# Antibody substitutions against an Enterococcus cyclophilin-like fold protein

The target was a cyclophilin-like fold protein from Enterococcus: MIRLRINGTEFHVVLEKNSAVKKLQEILPDTFSMNDLHQNEKYYDLSQKLPTNAQRVGMIEAGDVMLYGNSTLVIFYHSFETSYSYTRIGRIKNEGNLADQLGNGALEVERIH

The starting antibody Fv, numbered sequentially along each chain: VH: QVQLVQSGAELKKPGASVKLSCKASGYDFDNHDISWVKQATGQGLEWIGEINPLSDDTYYNEKFKGRATLTADKSTSTAYMELRSLRSEDSAVYFCAREKYKRGLDIWGTGTTVTVSS VL: DIQMTQSPSSLSASVGDRVTITCKASDHIRGYLAWYQQKPGQAPRLLISGASTLQTGVPSRFSGSGTGKDYTLTISSLQPEDFATYYCQQVKRKPRTFGGGTKVEIK

Every structure and binding outcome described here was computed rather than measured.

## The heavy-chain loops and the target's tyrosines

The first candidate carried heavy D57P/Y101K. Heavy D57 had formed a salt bridge with target R56 and a hydrogen bond to S85. Heavy Y101 had nestled among target L37, E41, Y68, V74, Y84 and Y86, hydrogen-bonding to E41 and Y86. For this binder, the pair was predicted to hinder binding severely. No reliable complex emerged; lysine probably could not replace the ring's packing, and proline may have strained its loop.

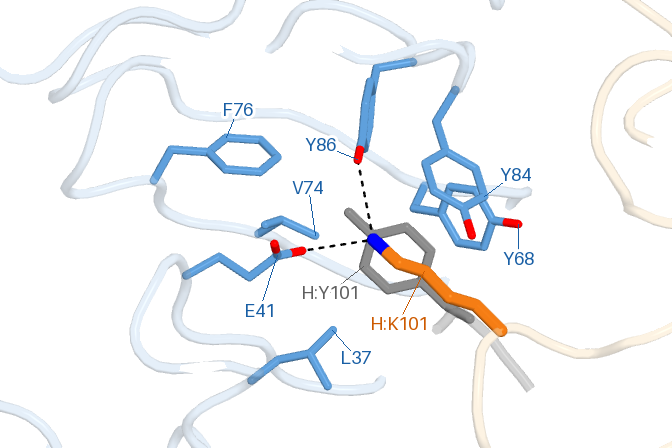
Heavy Y101K, with the old side chain gray, the new one orange, and target residues including E41, Y68 and Y86 blue. Only one of the repeated predictions is pictured each time, with dashes for its possible hydrogen bonds; the text counts only contacts that most of the models share.

Next came heavy Y101R with light Q55E/K94V. Heavy Y101 had occupied that same pocket, light K94 had rested against target Y84, and light Q55 had lacked a steady partner. This candidate was predicted to underperform the working design, still the starting antibody. Its placement was uncertain, leaving the lost tyrosine a plausible but unproven cause.

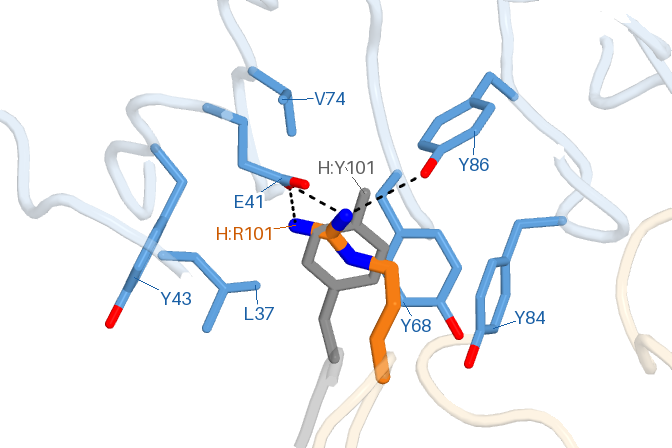
Heavy Y101R among target L37, E41, Y68, Y84 and Y86.

Heavy D33G/D57N replaced one aspartate hydrogen-bonded to target Y68 and another paired with target R56. The computed outcome for engagement was essentially no change, and the starting design stayed. Heavy G33 only grazed target Y68, while heavy N57 kept the packing on target R56 and the bond to S85, without the salt bridge. Neither negative charge appeared essential.

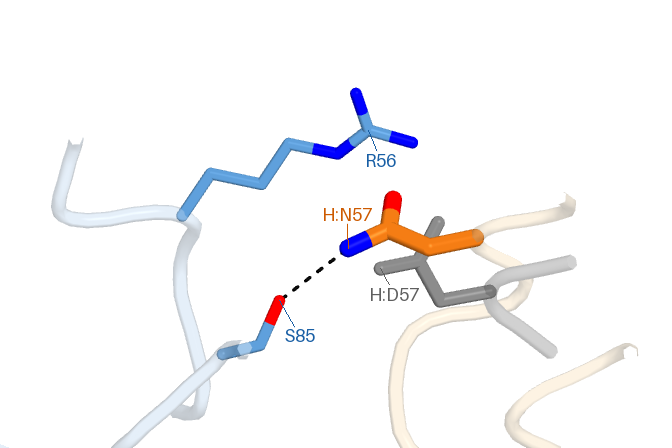
Heavy D57N beside target R56 and S85.

Heavy D33H/D56G/D57A changed those same partners of target Y68 and R56, plus an aspartate with no lasting contact. The substitutions were predicted to help binding, and this candidate became the working design. Heavy H33 lay against target Y84, while heavy G56 and A57 made no steady contacts. Ring packing may have outweighed the lost polar bonds, though no substitution was tested alone.

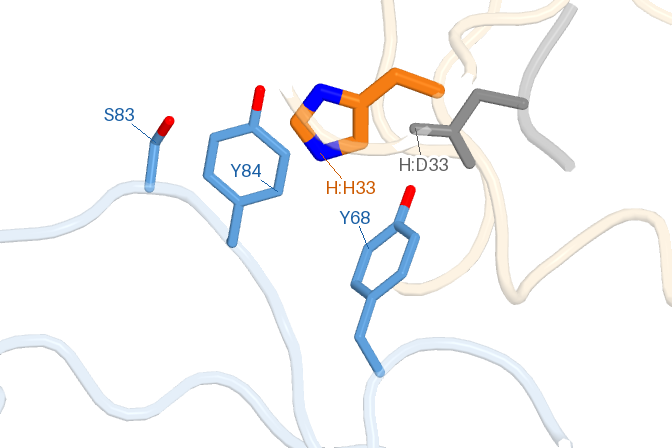
Heavy D33H near target Y68, S83 and Y84.

Heavy Y101R was then paired with light R30K, altering the pocket tyrosine and an arginine that had brushed target H38. In the prediction, this binder fell far short of the working design. It had no dependable pose, again suggesting that arginine suited the largely aromatic pocket poorly.

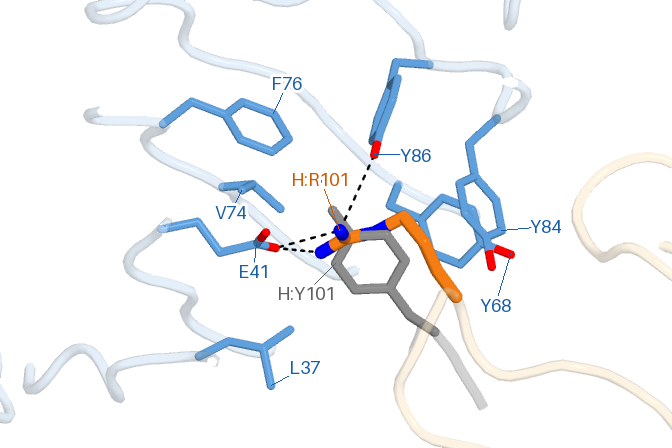
Heavy Y101R with target E41, Y68, F76, Y84 and Y86.

## Heavy CDR3 and the surface around target L37

Heavy N31T/R103N followed. Heavy N31 had touched target G69, while heavy R103 had leaned on target L37 and Y43, hydrogen-bonded to Y43 and formed a salt bridge with D45. The modelled outcome was a loss of engagement. Heavy T31 merely skimmed target K49, N70 and S71, and heavy N103 scarcely reached target L37. The short asparagine apparently gave up arginine's interactions with little in return.

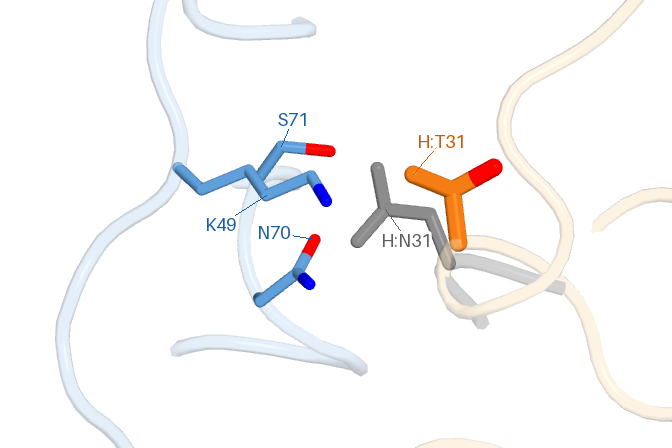
Heavy N31T near target K49, N70 and S71, with the old binder laid onto the new pose.

Heavy S55V/R103L replaced the same arginine and a serine that had rested on target R56. The pair was predicted to help binding greatly and entered the working design. Heavy V55 met target A54, and heavy L103 kept the contact with target L37 while giving up Y43 and D45. Matching nonpolar surfaces may have been worth more than polar bonds that must compete with water, although the credit could not be divided between the substitutions.

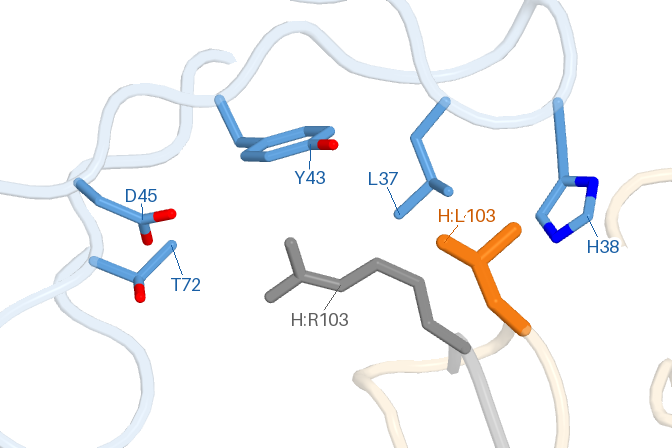
Heavy R103L beside target L37, Y43 and D45.

Heavy Y101R/L103Q changed the pocket tyrosine and the new leucine against target L37. The resulting binder was predicted to underperform the working design by a wide margin. Heavy R101 formed a salt bridge with target E41, contacted Y68 and Y84, and hydrogen-bonded to Y86, but no longer packed against L37. Heavy Q103 still reached target L37. Burying more polar groups probably cost more than the salt bridge repaid.

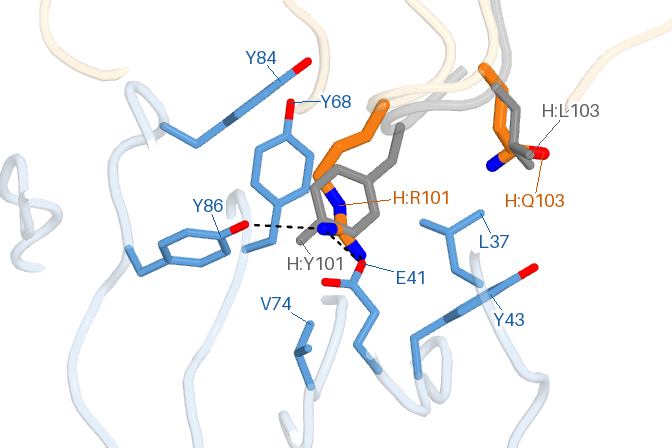
Heavy Y101R/L103Q among target L37, E41, Y68, Y84 and Y86.

## The target loops bearing H38, K49 and G69

Heavy L54N with light Y32D replaced residues lying against target G69 and H38, respectively. The predicted result was weaker engagement. Heavy N54 hydrogen-bonded to target S85 and the A54 backbone, and light D32 still touched target H38. However, heavy N31 changed partners and heavy D28 lost its salt bridge to target K49. The new bonds seemingly did not offset those changes and the reduced nonpolar surface.

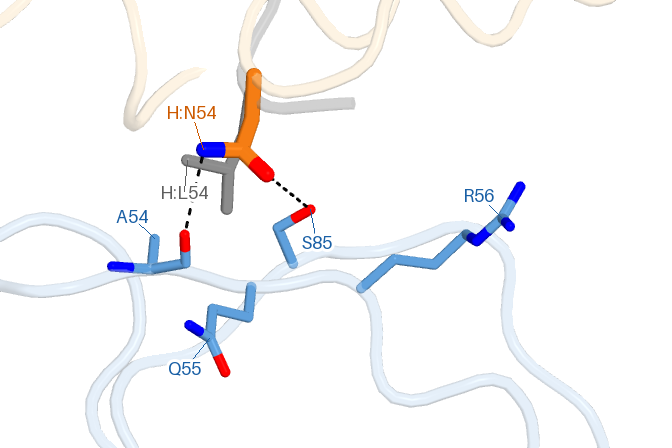
Heavy L54N near target A54, R56 and S85, with the old binder superimposed on the new pose.

Heavy H32W with light Y32L altered a histidine that had grazed target Y68 and the tyrosine against target H38. For this binder, the combination was computed to hinder binding strongly. Heavy W32 pressed against target Y68 and light L32 stayed on target H38, but the pose shifted, and heavy D28 lost its bonds to target K49 and N70. Accommodating the bulky tryptophan may have displaced the antibody.

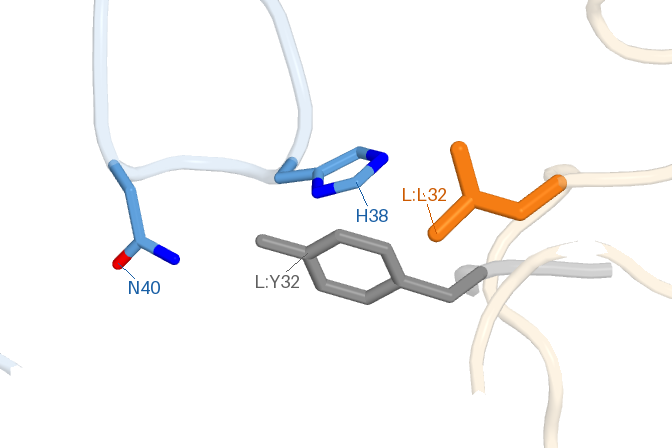
Light Y32L beside target H38 and N40.

Heavy D28H/K102E changed two charged residues. Heavy D28 had held target K49 and N70. Heavy K102 had lain against target L37 and Y84, formed a salt bridge with E41, and hydrogen-bonded to H38 and Y86. This candidate was predicted to do far worse than the working design. No trustworthy pose emerged; repulsion between heavy E102 and target E41 was a likely contributor, as was removing the charge opposite target K49.

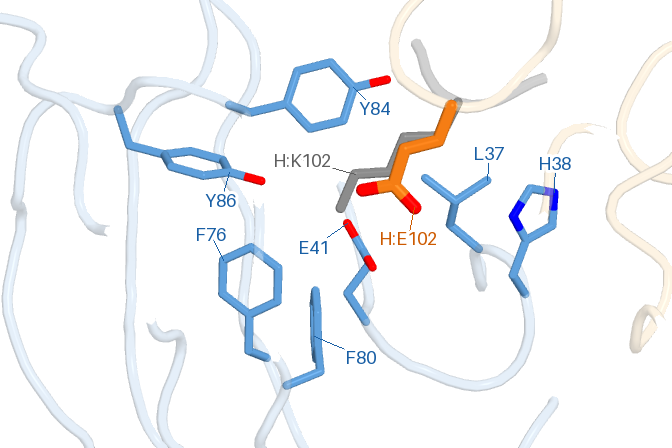
Heavy K102E among target L37, H38, E41, Y84 and Y86.

## The target loop from S83 to S85

Heavy N52D with light K94L replaced an asparagine that had skimmed target S85 and a lysine hydrogen-bonded to target S83. The computed outcome was improved engagement, and both substitutions joined the working design. Each new side chain only brushed the same neighbour, so direct contacts did not explain the gain. It may have been indirect: heavy Y59 now packed against and hydrogen-bonded to target R56, and heavy V55 reached target S85.

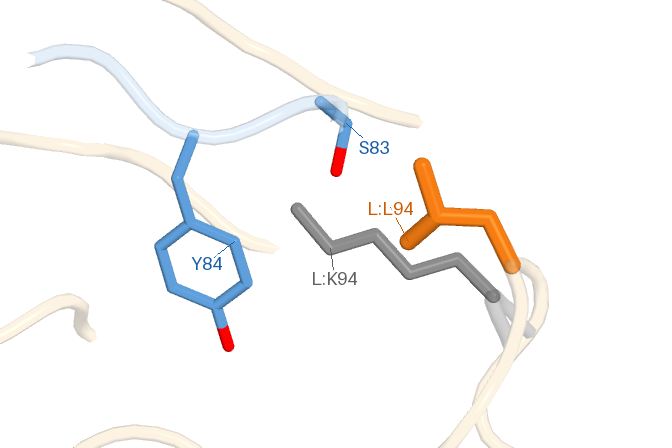
Light K94L near target S83 and Y84.

Light L94F/R96P changed residues in faint contact with target S83 and, for the arginine, Y84. The pair was predicted to hinder binding. Light F94 settled against target S83 and Y84, but light P96 found no steady partner, and hydrogen bonds from heavy Y59 to target R56 and light Y32 to target N40 disappeared. Added bulk or a proline-constrained loop may have disturbed the wider fit.

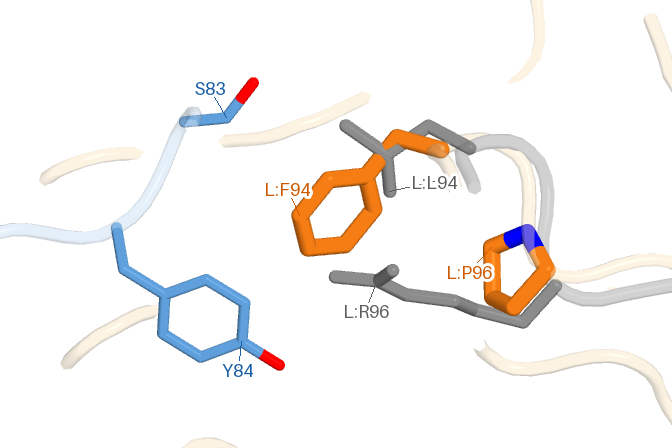
Light L94F/R96P beside target S83 and Y84.

Heavy V55L came with light G31N/Y32S. Heavy V55 had rested on target A54 and S85, light G31 had grazed target H38, and light Y32 had contacted target H38 and hydrogen-bonded to N40. In the model, this binder greatly underperformed the working design. Heavy L55 moved onto target Q55 and R56, light N31 made only glancing contacts, and light S32 bonded to target H38 instead of N40. Leucine may have been too large for valine's niche, and serine too small to replace a ring.

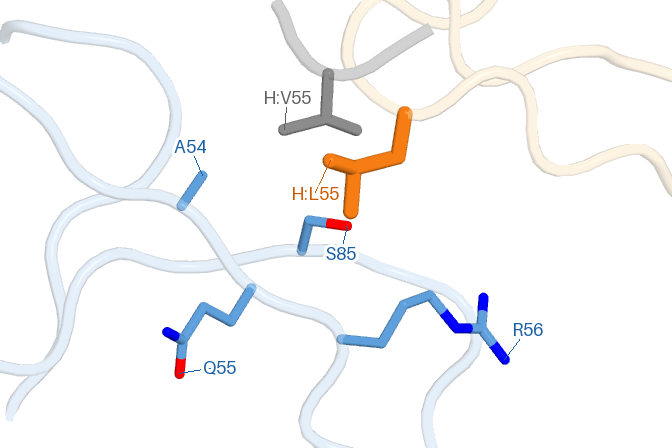
Heavy V55L among target A54, Q55, R56 and S85.

Heavy H33G/K102F replaced the histidine against target Y84 and the lysine paired with target E41. The predicted outcome was a large loss of engagement. The complex could not be placed reliably, but glycine offered no ring for packing and phenylalanine no charge to complement the glutamate, either of which could have mattered.

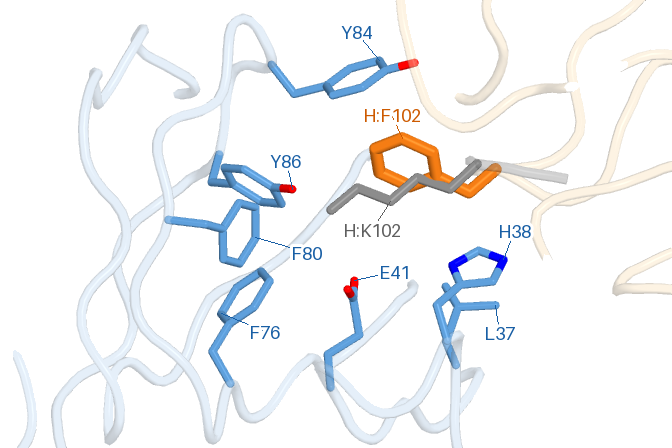
Heavy K102F among target L37, E41, F76, Y84 and Y86.

## The whole interface

The best design carried heavy D33H/N52D/S55V/D56G/D57A/R103L and light K94L. It had a confidently modelled interface and was predicted to bind far better than the starting antibody.

Its sequence: VH: QVQLVQSGAELKKPGASVKLSCKASGYDFDNHHISWVKQATGQGLEWIGEIDPLVGATYYNEKFKGRATLTADKSTSTAYMELRSLRSEDSAVYFCAREKYKLGLDIWGTGTTVTVSS VL: DIQMTQSPSSLSASVGDRVTITCKASDHIRGYLAWYQQKPGQAPRLLISGASTLQTGVPSRFSGSGTGKDYTLTISSLQPEDFATYYCQQVKRLPRTFGGGTKVEIK

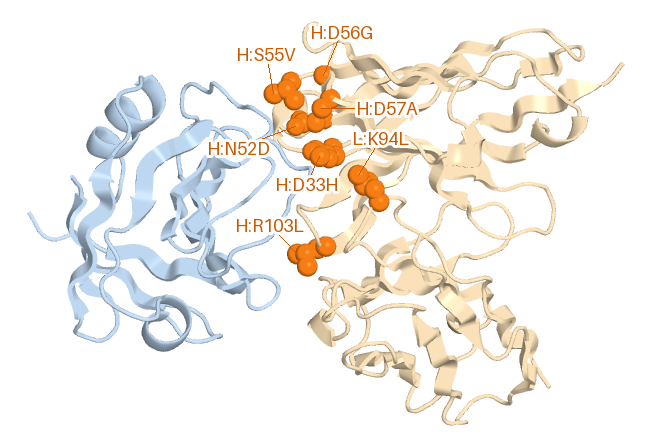
The final complex, with the target pale blue, the binder pale orange, and side chains differing from the start as orange spheres.

The predictions favored an interface centred on heavy CDR3: tyrosine at heavy 101 among the target's tyrosines, lysine at heavy 102 opposite target E41, and nonpolar leucine at heavy 103 against target L37. Around it, they favored histidine at heavy 33 against target Y84, aliphatic residues at heavy 54 and 55 near target A54, and tyrosine at light 32 against target H38. Polar support came from heavy D28 at target K49, heavy N31 at target N70 and S71, and heavy Y59 at target R56.

Because substitutions always came in groups, these preferences remained inferences. The predictions argued against a positive charge at heavy 101, losing the one at heavy 102, removing the ring at light 32, and adding bulk at heavy 32 or beyond valine at heavy 55. The salt bridges to target D45 and R56 appeared dispensable.